# Mutating a minibinder against a Moorena VapC toxin

The target is a type II toxin-antitoxin system VapC family toxin from an unclassified Moorena, possibly a single domain of it.

Target: MRSAIVIAPQNLIELWNVCTRPSKNNGLGFTLSQTKAEIDRLKRLFVFIPDTHKIYSEWEKLVTIYEVKGVKVHDARLVAFMKVHDLSHILSFNIRDFRRFGDEVIPVHPKDIFDTTE

Starting binder: MSELERALRELAERSGDDAARFLLALLRRARTPEERRRRERFARALAEVVRIAGPNMTVMFRGPPEAFLRE

This is the structural model for those sequences.
């Protein structure tokens, strides 16, 4: 059985945002058709797990426990998604953004994958 | 050189992005054709996310991500 790489609706929503944002605003300036094609391609490459009704209540617990404010609430929503779906590890170049959540998730930098398996 | 490797090299050169360099190294370290194919699928997916999201790329796993390199 193959291990899977999971992508959340939140990940795809943010990618849609970047795809359609004008280039002058640090976006890719894609048409909606081009953006849809990119999103569909990612859904074929990853295991996409949809949101469930449990994610919001888990998110509310996390932002309360860890005192999350401002834009970081979106990181907490992704952690809630992981808790609901039993996803333990998150791959990111910005692992510090996830360390505040303690043992709820295990942040992994891509370099640590390759360095630890040598 | 495969089209994926060429695309990753161009992305790394254009942006100076360490993510693209890591993905290229992932492909080059494969020891068997089966490992190479799994790593190519993995790298192709991540390259698409890195091209769009840059350093803000995130993906998730049920267990340690190292398992994907051995499968």
């Amino acid at each position: 059985m193959r291990s899977a790489i999971v992508i959340a609706p939140q990940n795809l929503i943010e990618l849609w945002n970047v795809c359609t944002r004008p280039s002058k605003n640090n976006g890719l300036g894609f048409t909606l058709s081009q953006t849809k094609a990119e999103i569909d391609r990612l859904k074929r490459l990853f295991v996409f797990i949809p949101d469930t009704h449990k994610i919001y209540s888990e998110w509310e617990k996390l932002v309360t426990i860890y005192e999350v404010k401002g834009v970081k609430v979106h990181d907490a929503r992704l952690v809630a998604f992981m808790k609901v779906h039993d996803l333990s590890h998150i791959l990111s170049f910005n692992i510090r953004d996830f360390r505040r959540f303690g043992d709820e998730v295990i942040p992994v930098h891509p370099k640590d994958i390759f360095d630890t398996t040598e | 050189m495969s089209e994926l490797e060429r695309a990753l090299r161009e992305l790394a050169e254009r942006s100076g992005d360490d993510a693209a360099r890591f993905l290229l190294a992932l492909l080059r370290r494969a020891r068997t054709p089966e490992e190479r194919r799994r790593r190519e699928r993995f790298a192709r997916a991540l390259a698409e996310v890195v091209r769009i999201a840059g350093p803000n790329m995130t993906v998730m796993f049920r267990g340690p991500p190292e398992a994907f390199l051995r499968e």

Every structure and binding effect here is computed, not measured.

## p.Met57Tyr and p.Pro65Arg

How does the binder respond to a loop tyrosine and an arginine in helix 4?

Prediction: Binding is much weaker than for the starting design, our first template. Met57 lies against target Leu91 and Phe93, and Pro65 against target His89, Val108 and Ile113. Larger, more polar replacements may fit poorly, but the candidate cannot be placed reliably.

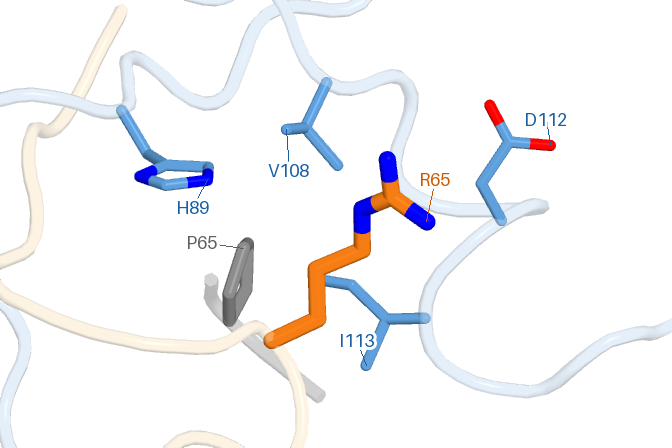
Binder p.Pro65Arg near target His89, Val108 and Ile113, with the old side chain gray, the new one orange and target residues blue. Here and below, any dashes link polar atoms that lie close in one sampled model; the text follows the consensus of the predictions, so the two can differ.

## p.Phe22Glu and p.Arg41Tyr

What if helix 2 trades a ring for a charge, and helix 3 does the reverse?

Prediction: The pair scores far below the template. Phe22 rests on target Lys111 and Phe114, whereas glutamate finds no lasting partner. Tyr41 adds a hydrogen bond to the backbone of target Leu45, which probably cannot offset the lost aromatic packing.

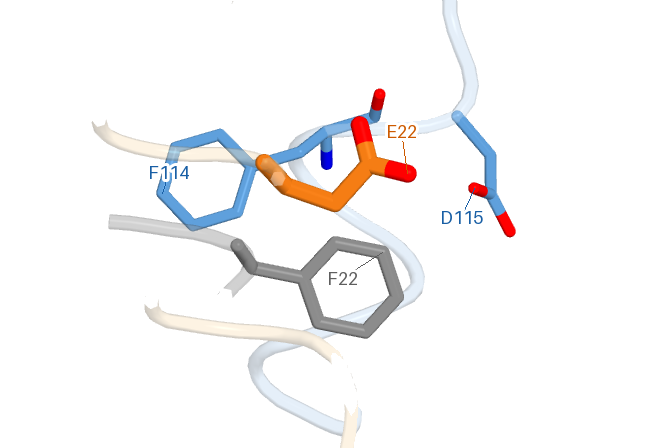
Binder p.Phe22Glu near target Phe114 and Asp115, with the old binder laid onto the new pose.

## p.Ile52Arg, p.Met60Val, p.Phe61Ile and p.Arg62Asp

What follows from changing helix 3, the strand and the next loop together?

Prediction: These mutations are predicted to impair binding severely. No dependable pose emerges. In the template, Met60 reaches among target Val6, Leu78, Phe81, Met82 and Ile90, and Phe61 covers target Ile5 and Leu91. Smaller side chains could leave gaps, while Arg52 and Asp62 alter charge, so the cause is unresolved.

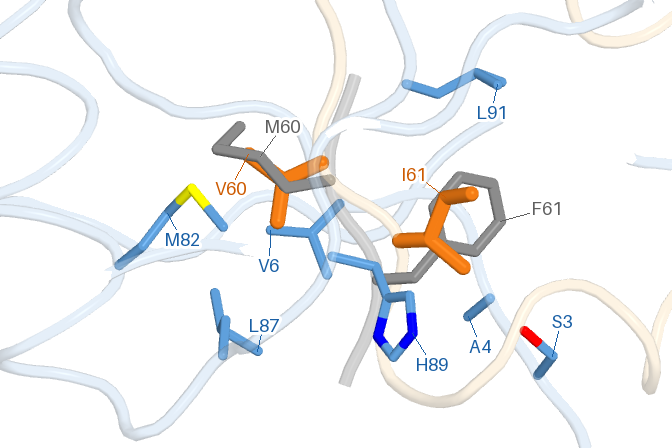
Binder p.Met60Val and p.Phe61Ile near target Val6, Met82, His89 and Leu91.

## p.Leu26Ile, p.Val49Ile, p.Ile52Leu and p.Thr58Ile

What do aliphatic substitutions do in helices 2 and 3 and the loop before the strand?

Prediction: Binding is stronger, and this candidate becomes the template. Ile58 gives up threonine's hydrogen bond to target Asn11 but adds packing on Asn11 and Leu78, plausibly suiting a largely nonpolar site. Ile26 keeps target Phe114, Ile49 shifts from target Leu42 to Leu15, and Leu52 moves toward target Glu38 and Leu42. No mutation can claim the gain alone.

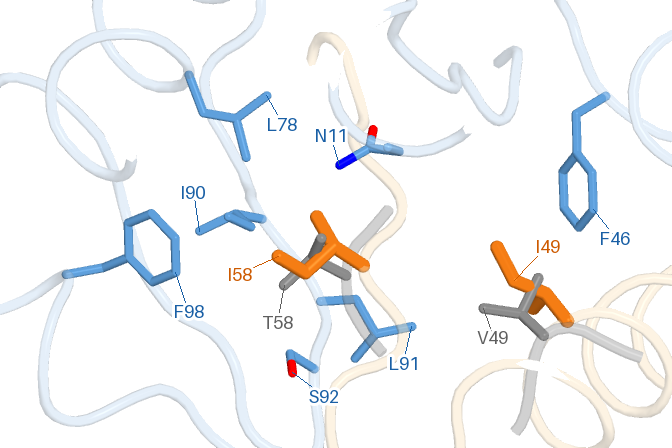
Binder p.Thr58Ile and p.Val49Ile with target Asn11, Phe46, Leu78, Ile90 and Phe98.

## p.Ala19Tyr and p.Glu48Phe

How do extra aromatic rings in helices 2 and 3 fare?

Prediction: The combination is computed to be highly unfavorable. Tyr19 touches target Phe93, as alanine does. Phe48 exchanges a salt bridge with target Arg41 for packing around target Leu15, Leu28 and Phe30, and binder Arg51 loses its bridge to target Glu38. This suggests helix 3 is displaced.

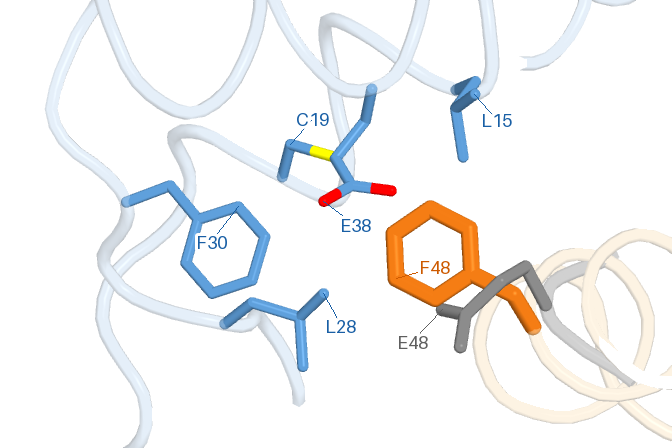
Binder p.Glu48Phe near target Leu15, Leu28 and Phe30, with the old binder laid onto the new pose.

## p.Arg51Ala and p.Met57Asp

What if helix 3 loses a positive charge and the following loop gains a negative one?

Prediction: Binding is far weaker. The pose is too uncertain to interpret, but alanine cannot reproduce Arg51's salt bridge with target Glu38. Aspartate is also an unlikely substitute for Met57 against the nonpolar target Leu91 and Phe93.

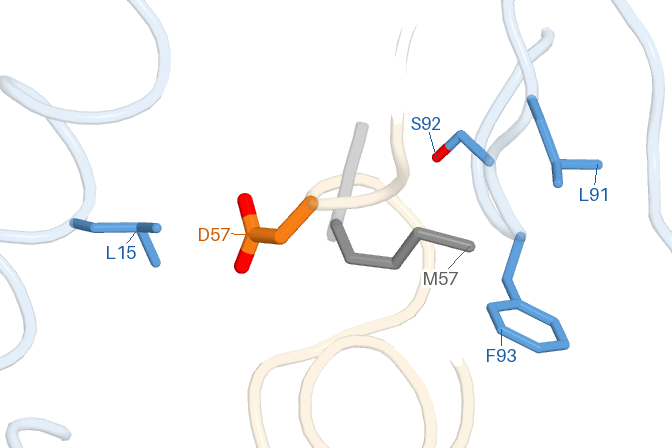
Binder p.Met57Asp near target Leu91 and Phe93, with the variant laid onto the earlier design's pose.

## p.Asp18Val, p.Ile49Val, p.Pro65Arg and p.Glu71Leu

What comes of mutations spread from helix 2 to the tail?

Prediction: The candidate scores well below the template. Val18 has no stable contact, Val49 returns to target Leu42, and Leu71 moves from target Arg2 to Ile5. Arg65 bonds to the backbone of target Asp112 but leaves His89. Both Arg65 candidates fare badly, hinting that compact proline fits better.

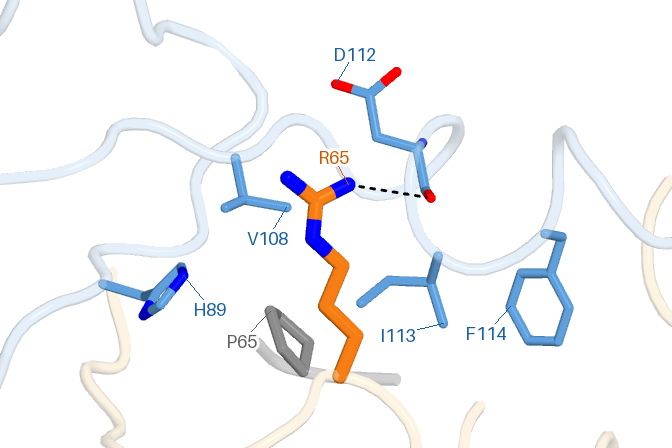
Binder p.Pro65Arg with target His89, Val108, Asp112 and Ile113.

## p.Glu48Lys and p.Ala53Ile

How does helix 3 take a charge reversal plus a bulkier side chain?

Prediction: Together they are predicted to weaken binding sharply. Lys48 replaces the salt bridge to target Arg41 with neighboring positive charges. Ile53 presses on target Leu15 and Val18, where alanine only grazes Leu15. Repulsion or crowding could be responsible.

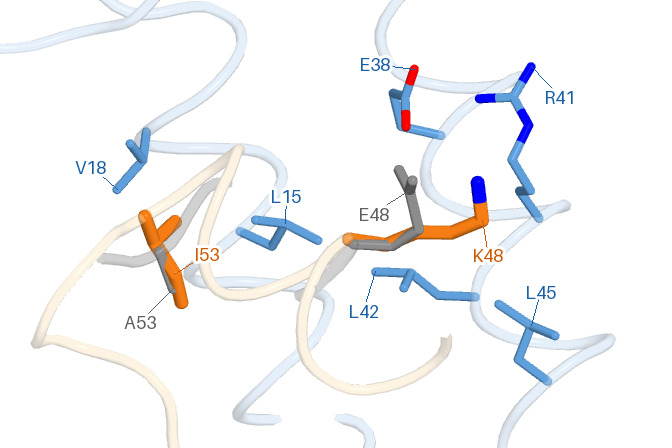
Binder p.Glu48Lys and p.Ala53Ile with target Leu15, Val18 and Arg41.

## p.Ala45Arg and p.Pro55Asn

What happens with polar residues in helix 3 and the loop after it?

Prediction: The pair is predicted to improve binding and is carried forward. Arg45 keeps alanine's contact with target Phe46. Asn55 has a backbone hydrogen bond to target Asn94 but lacks proline's bonds to target Ser92 and Phe93. Binder Leu52 gains target Cys19, though the contacts do not clearly explain the improvement.

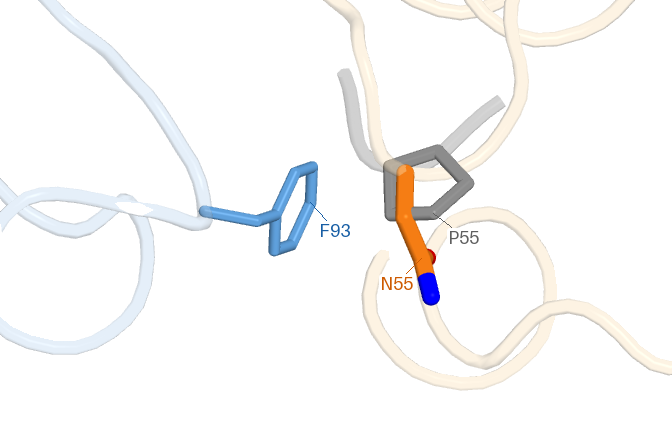
Binder p.Pro55Asn beside target Phe93.

## p.Glu48Lys and p.Glu66Arg

What if glutamates in helices 3 and 4 both turn positive?

Prediction: Binding is essentially unchanged, and the template stays. Lys48 loses the bridge to target Arg41 but still touches Leu45. Arg66 only brushes target Ile113 and Thr117, where glutamate packs. The bridge thus seems dispensable here, casting suspicion on Ile53 in the earlier Lys48 candidate.

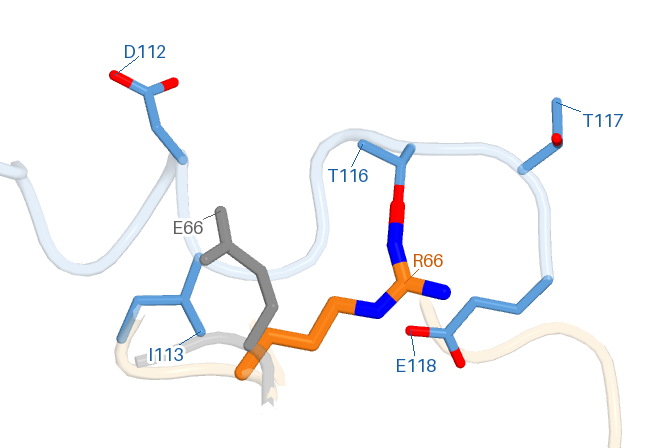
Binder p.Glu66Arg near target Ile113, Thr117 and Glu118.

## p.Ile26Phe, p.Leu52Arg, p.Phe61Ile and p.Arg62Tyr

What is the effect of rearranging rings and charges across helices 2 and 3, the strand and the next loop?

Prediction: The set is computed to be very unfavorable. It yields no trustworthy pose. The template's Leu52 contacts target Cys19 and Leu28, Phe61 covers target Ile5 and Leu91, and Arg62 bonds to the backbone of target His85. Any of these could suffer, and Phe26's effect beside target Phe114 cannot be separated out.

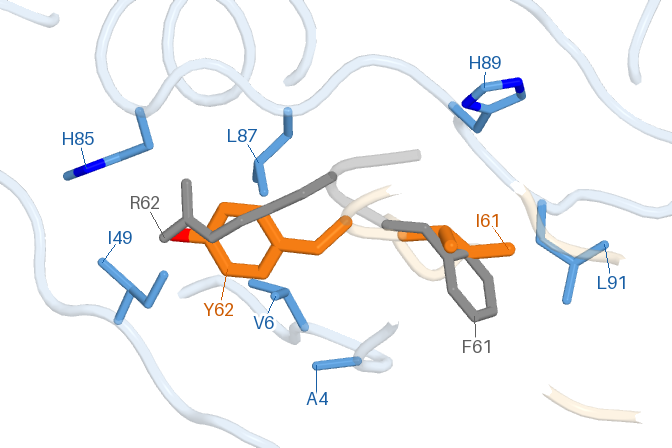
Binder p.Arg62Tyr and p.Phe61Ile near target His85, Leu87, His89 and Leu91.

## p.Glu48Asp and p.Phe61Ile

Does it matter if side chains shrink in helix 3 and the strand?

Prediction: Binding is weaker. Asp48 preserves the salt bridge with target Arg41. Ile61 still touches target Leu91 but loses Ile5 and the backbone bond to Ser88, making the strand mutation the likelier cause.

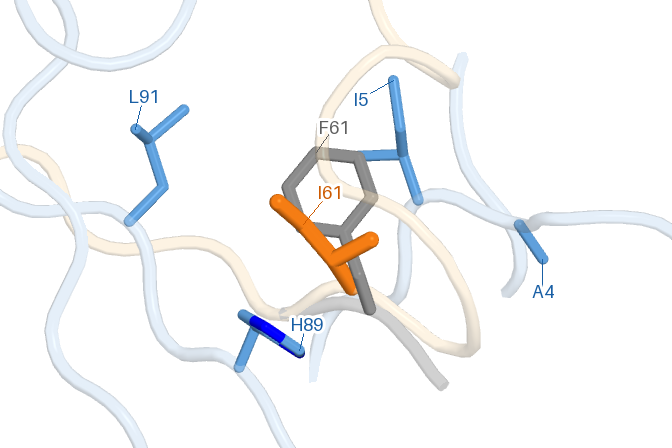
Binder p.Phe61Ile with target Ile5, His89 and Leu91.

## p.Leu52Met and p.Ile58Tyr

What about longer side chains in helix 3 and the loop before the strand?

Prediction: This candidate scores level with the template and is not kept. Met52 retains leucine's partners and adds target Leu15 and Leu42. Tyr58 hydrogen bonds to target Asn11 and Glu14 but loses Phe98. Extra contacts need not mean stronger predicted binding.

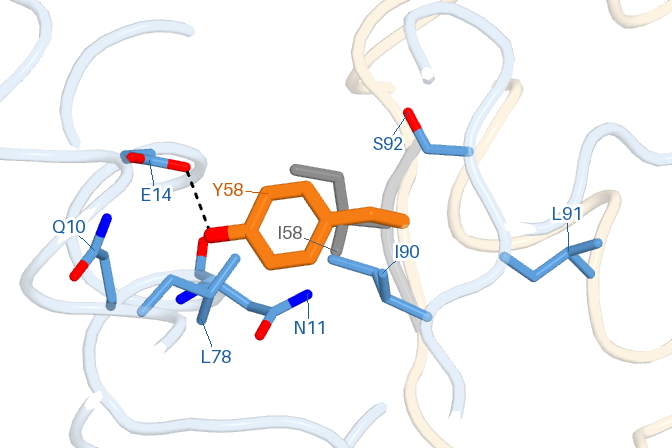
Binder p.Ile58Tyr with target Asn11, Glu14, Leu78 and Ile90.

## p.Ala20Pro and p.Ile26Phe

How does helix 2 respond to a proline and a phenylalanine?

Prediction: The pair is predicted to strengthen binding, giving a new template. Neither alanine nor proline at position 20 holds a target contact. Phe26 meets target Phe114 as isoleucine does, perhaps with a broader surface, though proline could contribute by reshaping the helix.

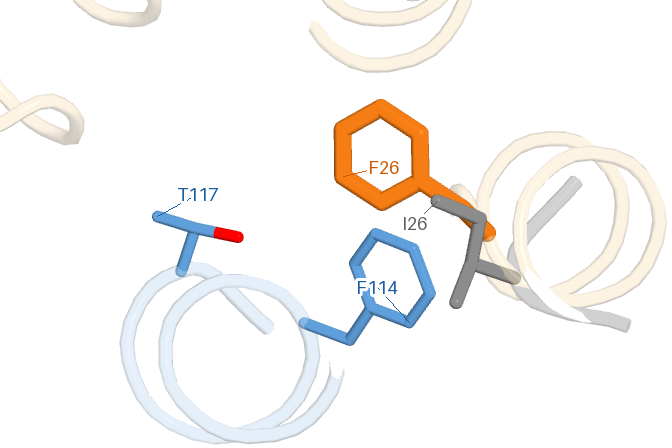
Binder p.Ile26Phe with target Phe114 and Thr117.

## p.Ala53Val and p.Phe61Tyr

What do small additions to helix 3 and the strand change?

Prediction: The candidate scores below the template. Val53 reaches target Val18 while binder Leu52 loses target Cys19, again suggesting limited room at position 53. Tyr61 keeps its backbone bonds but leaves target Ile5 and Leu91 for His89, perhaps because its hydroxyl suits that nonpolar patch poorly.

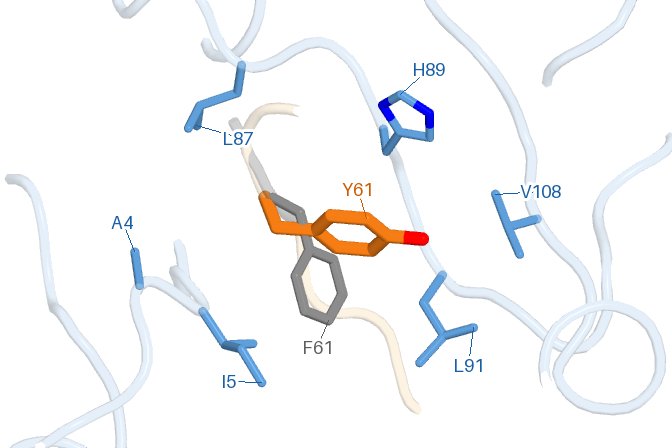
Binder p.Phe61Tyr with target Ile5, His89 and Leu91.

## p.Ala25Asp, p.Arg45Ala, p.Phe61Ile and p.Arg62Ile

What if helix 2 gains an aspartate while helix 3, the strand and the next loop lose large side chains?

Prediction: Binding is much weaker. Position 25 remains without a steady partner, and Ala45 still meets target Phe46. Ile61 again loses target Ile5, while Ile62 trades bonds with target His85 and Ser88 for contacts with Ala4 and Val6. Disruption around the strand is a plausible cause.

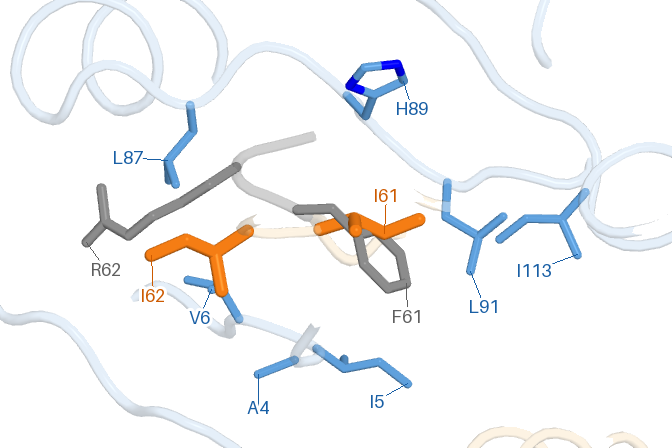
Binder p.Phe61Ile and p.Arg62Ile near target Ala4, Ile5, Val6 and Leu91.

## p.Arg29Glu, p.Arg39Ala, p.Glu48Asn and p.Ala67Gly

How do altered charges in helices 2 and 3 combine with a glycine in helix 4?

Prediction: They are predicted to impair binding greatly. Glu29 loses arginine's salt bridge to target Asp115, and Asn48 loses the bridge to target Arg41. Positions 39 and 67 hardly engage the target, though glycine may loosen helix 4. Since an earlier candidate tolerates losing the Arg41 bridge, position 29 looks more suspect.

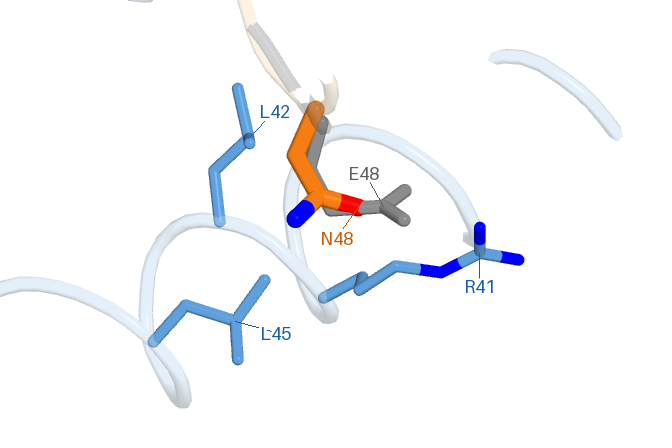
Binder p.Glu48Asn with target Arg41, Leu42 and Leu45.

## p.Phe26Trp and p.Met60His

What do nitrogen-containing rings bring to helix 2 and the strand?

Prediction: The pair is computed to be unfavorable. Trp26 keeps target Phe114 and adds a bond to its backbone. His60 bonds to target Asn11 but loses Ile7, Ala8 and Phe81. Flexible, nonpolar methionine probably fills this pocket better.

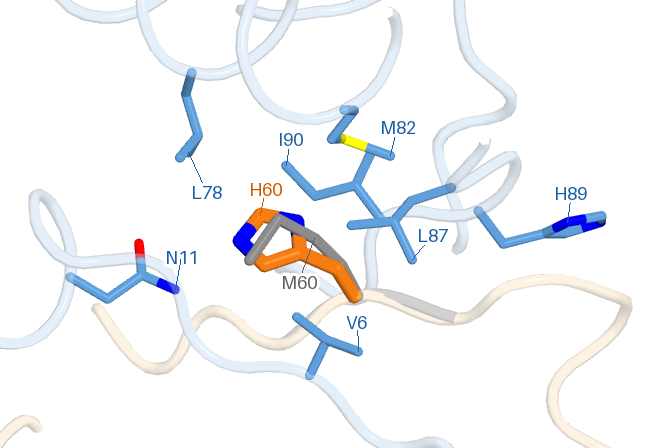
Binder p.Met60His with target Val6, Asn11, Leu78, Met82 and Ile90.

## p.Arg31Ala and p.Leu52Arg

What if a loop loses an arginine and helix 3 gains one?

Prediction: This candidate scores far below the template. Position 31 has no persistent contact either way. Arg52 forms a salt bridge with target Glu38 but loses Cys19 and approaches the positive Arg41. Every Arg52 candidate fares badly, suggesting this site prefers a nonpolar side chain.

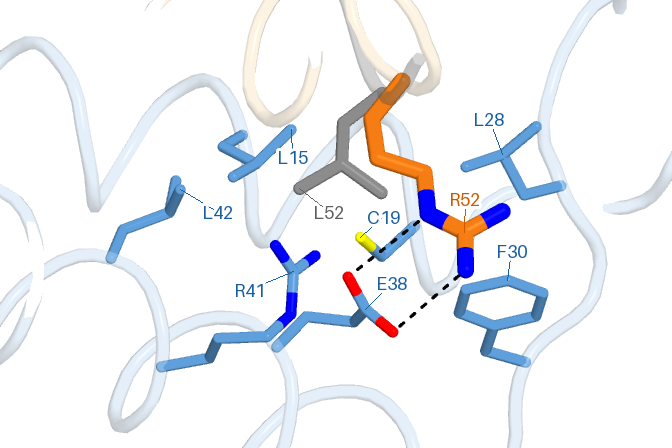
Binder p.Leu52Arg with target Cys19, Leu28, Phe30, Glu38 and Arg41.

## The resulting design

The best design is the template carrying p.Ala20Pro, p.Leu26Phe, p.Ala45Arg, p.Val49Ile, p.Ile52Leu, p.Pro55Asn and p.Thr58Ile. Its predicted binding is far stronger than the starting design's, with a confidently modelled interface.

Final binder: MSELERALRELAERSGDDAPRFLLAFLRRARTPEERRRRERFARRLAEIVRLAGNNMIVMFRGPPEAFLRE

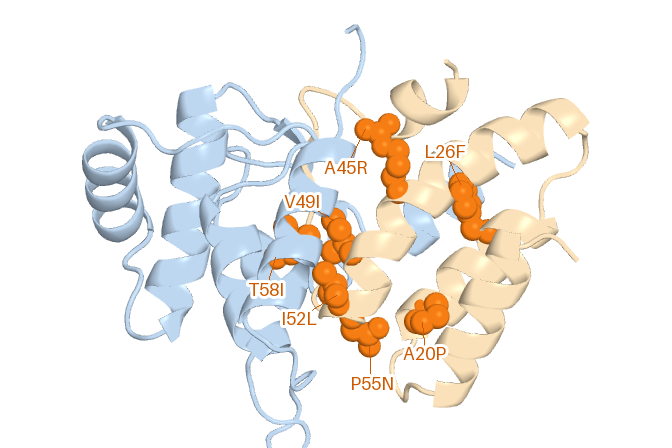
The final complex, with the target pale blue, the binder pale orange and side chains that differ from the start as orange spheres.

## What this target wants

Mutations always come in groups here, so these preferences are inferences. The predictions favor a binder strand at positions 59 to 61, bonded to the backbone of target Val6, Ser88, His89 and Leu91. Met60 fills the pocket around target Leu78, Phe81 and Met82, and Phe61 covers target Ile5 and Leu91. Flanking it, they favor keeping Met57, Arg62 and Pro65, with isoleucine or possibly tyrosine at 58.

On the helices, they favor phenylalanines at 22 and 26 near target Phe93 and Phe114, Ile49 against target Phe46, leucine or methionine at 52, and a small Ala53. Arg29 and Arg51 supply salt bridges to target Asp115 and Glu38, while Glu48's bridge appears less essential.

The predictions argue against charges at 22, 52, 57 or 65, added bulk at 53, and smaller or more polar residues at 60 and 61. A new hydrogen bond or salt bridge seldom appears to repay lost nonpolar packing.